The starting design is an antibody Fv directed at a DUF3870 domain-containing protein from Bacillales. All structures and binding effects described here are computed, not measured.

Target sequence: MPYDRSTLYVIGDAQSSVNNPITQQYSAFFIGLVVEQDTGLIVDAGCSSTIPLTSEFVKSIFIGCSVLDVDAVSEEIRRRYHGSSQKALIVAFKDASKKFKSTRSGREEREQPTSGSV

Starting design: VH: EVQLVESGGGLVQPGGSLRLSCAASGFTFKYNAMNWVRQAPGKGLEWVGEIKHEVKGYTTHYAESVKGRFTISRDDSKNSLYLQMNSLKTEDTAVYYCARFPDPNVSREWLPGYDDPWGQGTTVTVSS VL: DIVMTQTPLSLSVTPGQPASISCKSSQSLVNRYGYNNLNWVLQKPGQSPQRLIYEASNRFSGVPDRFSGSGSGTDFTLKISRVEAEDVGVYYCMQNLDLVTFGQGTKLEIK

The two are predicted to dock like this:
């Protein structure tokens, strides 16, 4: 099924640490989140990985969570995701959360009616 | 604007069945948990049950007073919520409302503190 | 189940005077973000319920600022600083931390 028009696609970026073997993909390590614009509900997710299983597992961590719930999602990543990109995954999620918050601020400013000065 | 319109109420005998509908508009129905609340004549508000959305697996929960007799369902393509009521008792006589309640675990920043009205309700009378 | 207890169950107030309604829960309503999952709902005579307060203290859009909510954990209060004729109705507290439960309601009348 196509995603509902109320969903946004938000990309979170992270550079890998110097000890991470993903050096040729440094600027390309990221996650994609499909997020419902009004609640922050994550309805789908993936990451930049050459292993499809990794992206499916990362999806399983994010699906059904709020993109705003940085602490809870970070703890699930620490608990369940064991690899050199763990820190990068957390940073990418924090970046996606920040980017999502920015979209709401812009939407609220543009959508405020002129008579709704309150 | 958010609108919720209940329908399908009526008079039914004890032991009978009735199906209520709630038409929703003004929000993205498919990603919101939905609830039924009832009010018996001269009494207070009583929660009946909830249904989550697809991302939460459409999980349902019910008040003990209706568990096993009532079933909540939804059709996201029609923006519709349903309450199937079986084995009705005189105690089930009430005005039935559908409602959207905020997720308690969403951060304060995104809580729907907006105009989120209740519908007009639909009346169910269970009488011999 | 979380039990919600309101006091008083009935309240008669002279116009322009303050009113106060208490709501107590059988367990803490604080979620993991530190928010109180306590709401206040008003049902005016002959009308459907309408929302007043969420998170114990935040007014819904269009609710006059003479309405204020306070409290945390298990003890909550709704105050109306100056009661007006249009405030007549039944006030319910409602928790939505673990499923949903309403208080018994407090009927507000004008003397």
């Amino acid at each position: 099924m196509p995603y509902d028009r109320s969903t946004l696609y938000v990309i979170g970026d992270a550079q890998s640490s110097v000890n991470n073997p993903i050096t040729q993909q440094y600027s390309a390590f990221f996650i994609g989140l499909v997020v419902e614009q009004d609640t922050g509900l994550i309805v789908d997710a993936g990451c930049s990985s050459t292993i499809p299983l990794t992206s499916e597992f990362v999806k399983s961590i994010f699906i059904g969570c709020s993109v705003l719930d940085v602490d809870a999602v970070s703890e699930e990543i620490r608990r369940r995701y064991h690899g050199s990109s763990q820190k990068a995954l957390i940073v990418a999620f924090k970046d996606a959360s920040k980017k999502f918050k920015s979209t709401r601020s812009g939407r609220e400013e543009r959508e405020q009616p002129t008579s709704g000065s309150v | 604007e958010v609108q919720l319109v209940e329908s399908g109420g009526g008079l039914v005998q004890p032991g009978g069945s009735l199906r209520l509908s709630c038409a929703a508009s003004g929000f993205t129905f498919k990603y919101n948990a939905m609830n039924w609340v009832r009010q018996a004549p001269g009494k207070g508000l009583e929660w009946v049950g909830e249904i989550k959305h697809e991302v939460k697996g459409y999980t349902t929960h019910y008040a003990e007073s209706v568990k096993g007799r009532f079933t909540i369902s939804r059709d996201d393509s029609k923006n519709s919520l349903y309450l199937q009521m079986n084995s009705l008792k005189t105690e089930d006589t009430a005005v039935y409302y559908c409602a959207r309640f905020p997720d308690p675990n969403v951060s304060r920043e995104w809580l729907p503190g907006y105009d989120d009205p209740w519908g007009q309700g639909t009346t169910v009378t269970v009488s011999s | 189940d979380i039990v919600m207890t309101q006091t008083p169950l009935s309240l008669s107030v002279t116009p322009g005077q303050p009113a106060s309604i208490s709501c107590k829960s059988s367990q803490s309503l604080v979620n993991r973000y530190g928010y109180n999952n306590l709401n206040w709902v008003l049902q005016k005579p002959g009308q459907s319920p309408q929302r007043l307060i969420y998170e114990a203290s935040n007014r819904f859009s269009g609710v006059p600022d003479r309405f204020s909510g306070s409290g945390s954990g298990t003890d909550f209060t709704l105050k109306i600083s100056r009661v007006e004729a249009e405030d007549v109705g039944v006030y319910y507290c409602m928790q939505n931390l673990d499923l949903v439960t309403f208080g018994q309601g407090t009927k507000l009348e004008i003397k």

Residues are numbered sequentially along each chain, not by an antibody scheme. In CDR-H1, heavy-chain Thr28, Lys30 and Tyr31 meet the target around its Asp4, Ser6 and Leu41. In CDR-H2, heavy-chain His53 and Val55 also rest on target Leu41, while heavy-chain Trp110 of CDR-H3 lies against target Asp38, Leu68, Phe100 and Arg104. Light-chain Arg32 and Tyr33 both engage target Asp69.

## Round 1: heavy-chain Y31K

Heavy-chain Tyr31, which lies against target Asp4, Thr7, Glu36, Leu41 and Val43, becomes lysine. After Y31K, the predicted affinity is far lower, and the starting design remains the template, the design on which the next mutation is made. The variant cannot be placed reliably on the target. Although lysine could complement the two acids, it probably cannot cover the leucine and valine as a ring does.

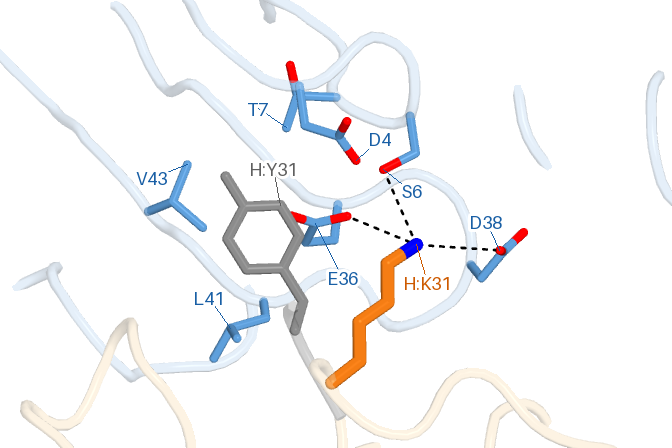
Heavy-chain Y31K near target Asp4, Glu36, Leu41 and Val43, with the old side chain gray, the new one orange and target residues blue. Here and below, any dashes link polar atoms that lie close in one sampled model; the text follows the consensus of the predictions, so the two can differ.

## Round 2: heavy-chain T28F

Heavy-chain Thr28 in CDR-H1 touches target Ser6 and hydrogen-bonds to it. In the T28F variant, the modelled bond with the target is much stronger, and this design becomes the template.

Phenylalanine rests on target Ser6 without the hydrogen bond, and the binder shifts. Target Asp4 gains a salt bridge from heavy-chain Lys30 and a hydrogen bond from heavy-chain Tyr31, which leaves target Thr7. Heavy-chain Val106 also reaches target Leu68. The larger ring may work by seating its neighbours better.

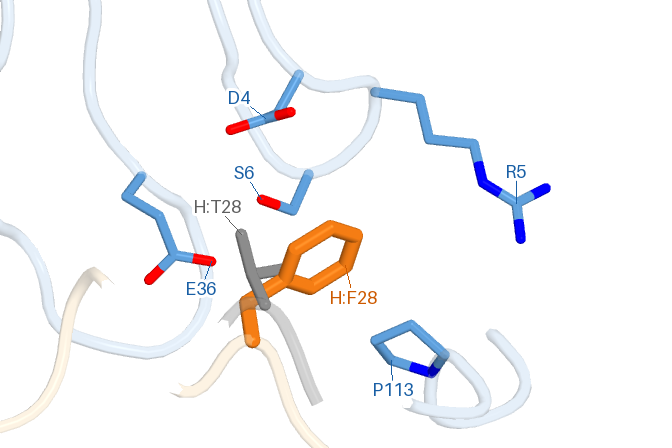
Heavy-chain T28F beside target Asp4, Arg5 and Ser6.

## Round 3: heavy-chain Y31R and N105H

Arginine replaces heavy-chain Tyr31, which contacts target Asp4, Glu36, Leu41 and Val43, and histidine replaces heavy-chain Asn105 in CDR-H3, which only grazes target Asp69. The binder with both mutations is expected to bind far less avidly than the template, and neither is kept. No dependable binding geometry emerges. Loss of the tyrosine is a plausible cause, given round 1, but this pair does not separate the two effects.

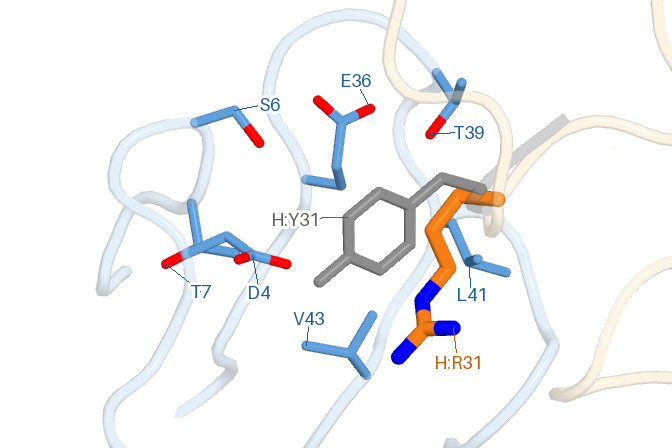
Heavy-chain Y31R, laid onto the earlier design's pose, near target Asp4, Glu36 and Leu41.

## Round 4: heavy-chain F27R

Heavy-chain Phe27 in CDR-H1 makes no lasting contact with the target. The F27R change seems to hurt predicted binding badly and is discarded. The model finds no clear placement for the variant, so contacts offer no explanation. Phenylalanine here commonly tucks into the antibody itself, and a charged replacement may disturb the loop.

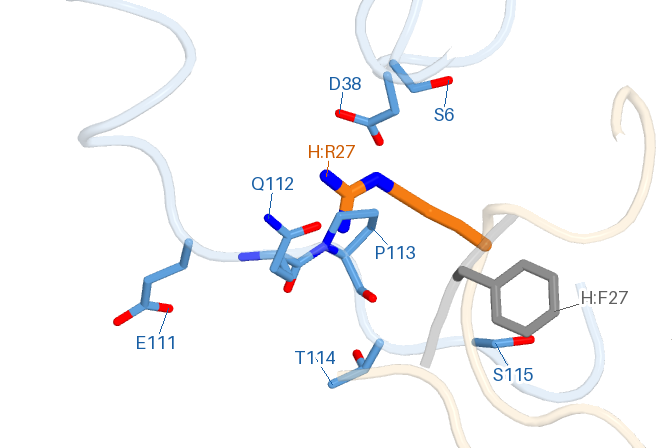
Heavy-chain F27R, laid onto the earlier design's pose, near target Ser6, Asp38 and Pro113.

## Round 5: heavy-chain G26S and Y114S

Serine replaces both heavy-chain Gly26 in CDR-H1, which has no regular target partner, and heavy-chain Tyr114 in CDR-H3, which touches and hydrogen-bonds to target Asp38. After these mutations, the computed affinity is much lower, and the template stands.

Neither serine engages the target. The binder moves, and heavy-chain Leu111 takes over from heavy-chain Pro112 against target Asp38. Serine is probably too short to do the tyrosine's job, though losing a flexible glycine may also matter.

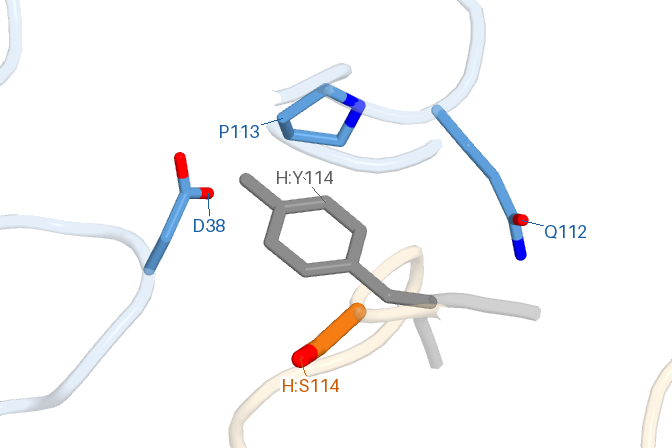
Heavy-chain Y114S with target Asp38, Gln112 and Pro113.

## Round 6: heavy-chain L111F

Heavy-chain Leu111 in CDR-H3 nestles against target Thr39, Leu68 and Phe100, a largely nonpolar patch. In the L111F variant, the predicted bond is weaker than in the template, so leucine stays.

Phenylalanine keeps those partners and adds target Asp38 and Gly40, but the binder shifts and heavy-chain Pro112 leaves target Asp38. The ring may be too bulky to fit without displacing the loop, so touching more of the target need not mean fitting it better.

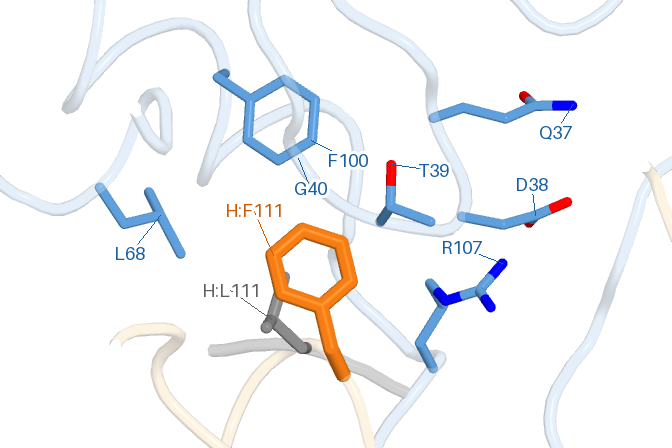
Heavy-chain L111F among target Asp38, Thr39, Leu68 and Phe100.

## Round 7: heavy-chain W110E and Y114K

Heavy-chain Trp110 lies against target Leu68, Lys101 and Arg104, with its backbone bonded to target Arg107, while heavy-chain Tyr114 holds target Asp38. The binder with W110E and Y114K is predicted to bind much less avidly than the template and is set aside.

The glutamate touches only target Arg104, the lysine finds no steady partner, and heavy-chain Val106 and Leu111 slip off target Leu68. Matching nearby charges apparently does not repay the lost aromatic packing, although the cost cannot be assigned to either mutation.

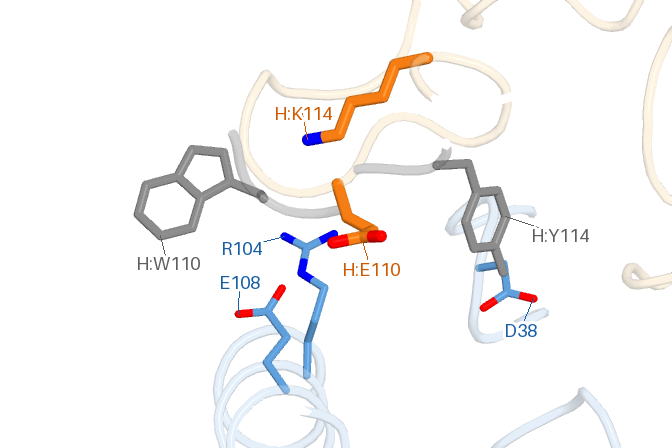
Heavy-chain W110E and Y114K, with the old binder laid onto the new pose, near target Asp38, Arg104 and Glu108.

## Round 8: heavy-chain N32H

Heavy-chain Asn32 in CDR-H1 just brushes target Thr39. The N32H change seems to do essentially nothing to predicted binding and is not carried forward. Histidine makes fuller contact with that threonine, but the added surface presumably contributes little.

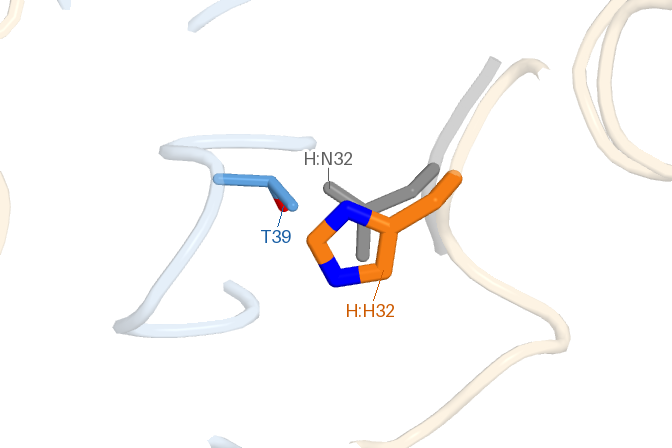
Heavy-chain N32H beside target Thr39.

## Round 9: heavy-chain S107G and R108Y

Heavy-chain Ser107 and Arg108 sit in CDR-H3 without consistently touching the target. After S107G and R108Y, the modelled affinity is far lower, and the template is unchanged. The variant's position on the target is uncertain, and no lost direct contact explains the result. Either mutation might alter the shape of the loop.

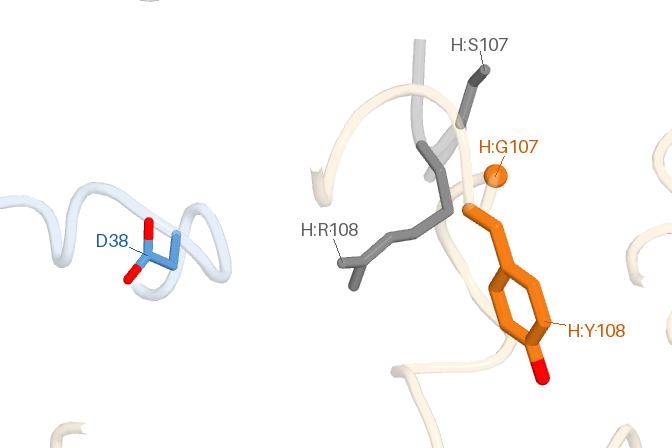
Heavy-chain S107G and R108Y with target Asp38.

## Round 10: heavy-chain L111K

Lysine replaces heavy-chain Leu111, the partner of target Thr39, Leu68 and Phe100. In the L111K variant, the computed bond is far weaker than in the template, and the mutation is dropped.

Lysine makes no stable contact. As the binder moves, heavy-chain Trp110 and Pro112 pick up target Phe100 and Thr39, respectively, but heavy-chain Val106 leaves target Leu68 and light-chain Tyr33 leaves target Asp71. Together with round 6, this suggests a site suited to a medium-sized nonpolar side chain.

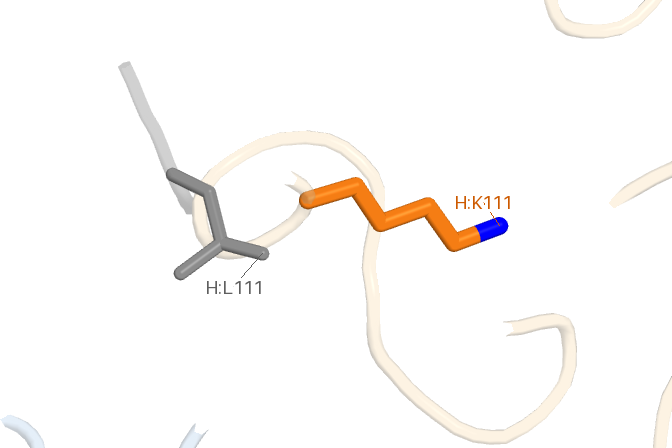
Heavy-chain L111K, with the old binder laid onto the new pose and no target residue near enough to draw.

## Round 11: heavy-chain E109Q

Heavy-chain Glu109 in CDR-H3 hydrogen-bonds through its backbone to target Arg104. The binder with E109Q is expected to bind far less avidly than the template, so glutamate is retained.

That bond disappears as the binder shifts, as does one from light-chain Tyr33 to the backbone of target Asp69. Glutamine has the same backbone and nearly the same size, so the negative charge may be what holds the loop near the target's basic helix.

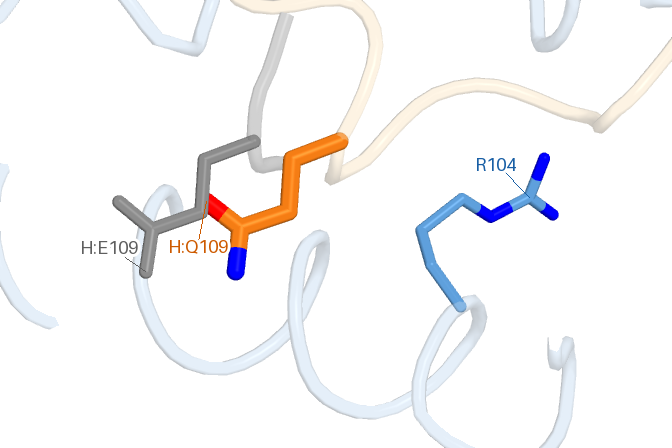
Heavy-chain E109Q beside target Arg104.

## Round 12: heavy-chain A33V and P112N

Heavy-chain Ala33 in CDR-H1 has no steady target partner, and heavy-chain Pro112 in CDR-H3 rests on target Asp38. The combined A33V and P112N change seems to help predicted binding, and both mutations enter the template.

The asparagine still touches target Asp38 and adds hydrogen bonds to it through both side chain and backbone. Heavy-chain Leu111 loses target Leu68 and Phe100, and light-chain Arg32 moves its salt bridge from target Asp69 to Glu75. Since proline cannot donate a hydrogen bond, the new bonding is a plausible explanation, but the valine, which stays off the target, may contribute indirectly.

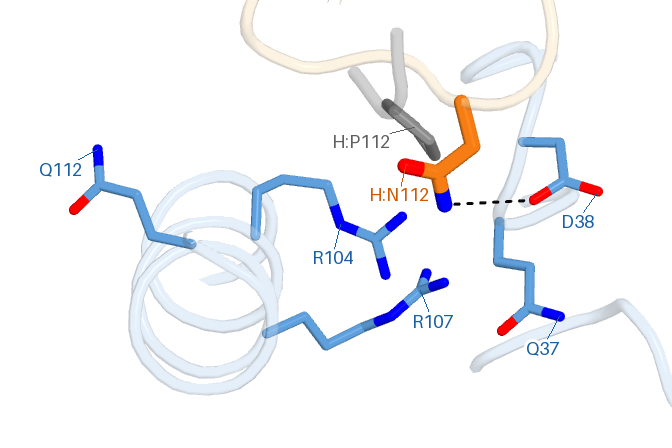
Heavy-chain P112N near target Asp38, Arg104 and Arg107.

## Round 13: heavy-chain Y31R

Heavy-chain Tyr31 still hydrogen-bonds to target Asp4 and covers target Glu36, Leu41 and Val43. After Y31R alone, the predicted affinity is much lower, and tyrosine stays. Again no convincing complex forms in the model. Arginine is thus damaging without N105H, probably because, like lysine, it puts a flexible, charged chain over partly nonpolar surface.

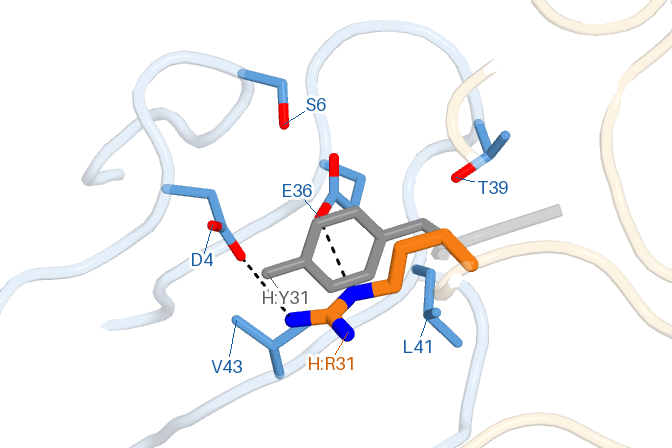
Heavy-chain Y31R near target Asp4, Glu36, Leu41 and Val43.

## Round 14: heavy-chain F28T and Y31V

Heavy-chain Phe28, on target Ser6, reverts to threonine, and heavy-chain Tyr31, spanning target Asp4, Glu36, Leu41 and Val43, becomes valine. In this variant, the modelled bond is weaker than in the template, and neither mutation is adopted.

Threonine regains its hydrogen bond to target Ser6, but valine reaches only target Glu36 and Leu41. New hydrogen bonds from CDR-H3 to target Arg104 apparently do not compensate. Earlier rounds suggest that losing either ring could be responsible.

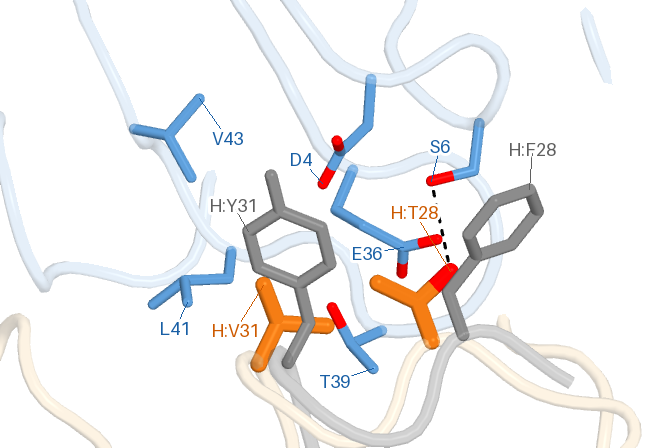
Heavy-chain F28T and Y31V near target Asp4, Ser6, Glu36 and Leu41.

## Round 15: heavy-chain G57D

Heavy-chain Gly57 in CDR-H2 makes no persistent target contact. The binder with G57D is predicted to bind about as avidly as the template, which is kept. Aspartate likewise finds no partner, which probably explains why its charge is tolerated without benefit.

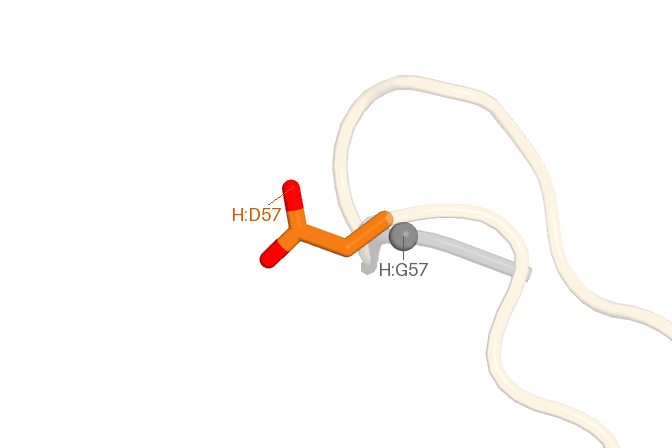
Heavy-chain G57D, with no target residue near enough to draw.

## Round 16: heavy-chain F28W

Tryptophan replaces heavy-chain Phe28, which rests on target Ser6. The F28W change seems to help predicted binding and is carried forward.

The larger ring spans target Asp4 as well as Ser6. Heavy-chain Leu111 regains target Leu68, while heavy-chain Lys56 loses its hydrogen bond to the backbone of target Gly64. The progression from threonine through phenylalanine to tryptophan suggests that this target loop rewards broad aromatic coverage.

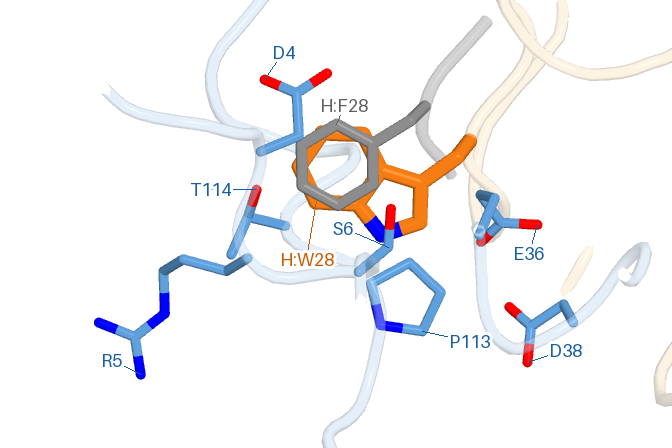
Heavy-chain F28W beside target Asp4, Arg5 and Ser6.

## The resulting design and the target's preferences

The best design is that of round 16, which differs from the start by heavy-chain T28W, A33V and P112N. Its predicted binding is far stronger than the starting design's, and its interface is modelled with confidence.

Final design: VH: EVQLVESGGGLVQPGGSLRLSCAASGFWFKYNVMNWVRQAPGKGLEWVGEIKHEVKGYTTHYAESVKGRFTISRDDSKNSLYLQMNSLKTEDTAVYYCARFPDPNVSREWLNGYDDPWGQGTTVTVSS VL: DIVMTQTPLSLSVTPGQPASISCKSSQSLVNRYGYNNLNWVLQKPGQSPQRLIYEASNRFSGVPDRFSGSGSGTDFTLKISRVEAEDVGVYYCMQNLDLVTFGQGTKLEIK

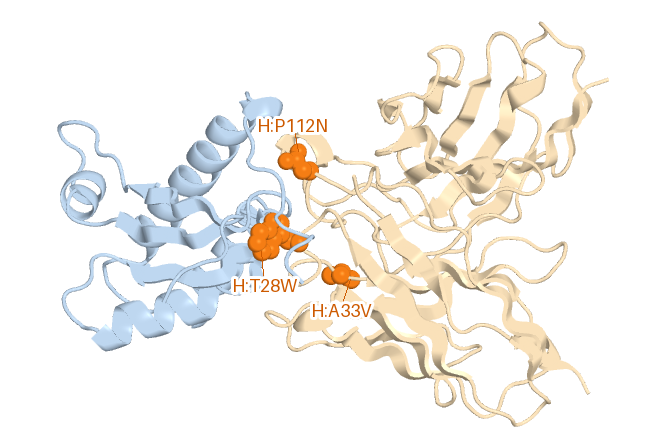
The final complex, with the target pale blue, the binder pale orange and side chains that differ from the start as orange spheres.

The predictions favor an aromatic CDR-H1: a large ring at heavy-chain position 28 against target Asp4 and Ser6, and tyrosine at heavy-chain position 31 to bond with target Asp4 while covering target Leu41 and Val43. Heavy-chain Lys30 adds a salt bridge, and CDR-H2 extends the packing around target Leu41.

In CDR-H3, they favor an acid at heavy-chain position 109 and leucine at 111, facing target Thr39, Leu68 and Phe100. Paired mutations more tentatively support heavy-chain Trp110, Tyr114 and an Asn112 that hydrogen-bonds to target Asp38, the last tested only with heavy-chain Val33. Light-chain Arg32 and Tyr33, never varied, hold the target's acidic stretch from Asp69 to Glu75.

The predictions disfavor positive charge at heavy-chain positions 27, 31 and 111, and phenylalanine at 111. They also argue against trading a well-packed ring for a seemingly complementary charge, or assuming that a loop residue is free to change because it does not touch the target.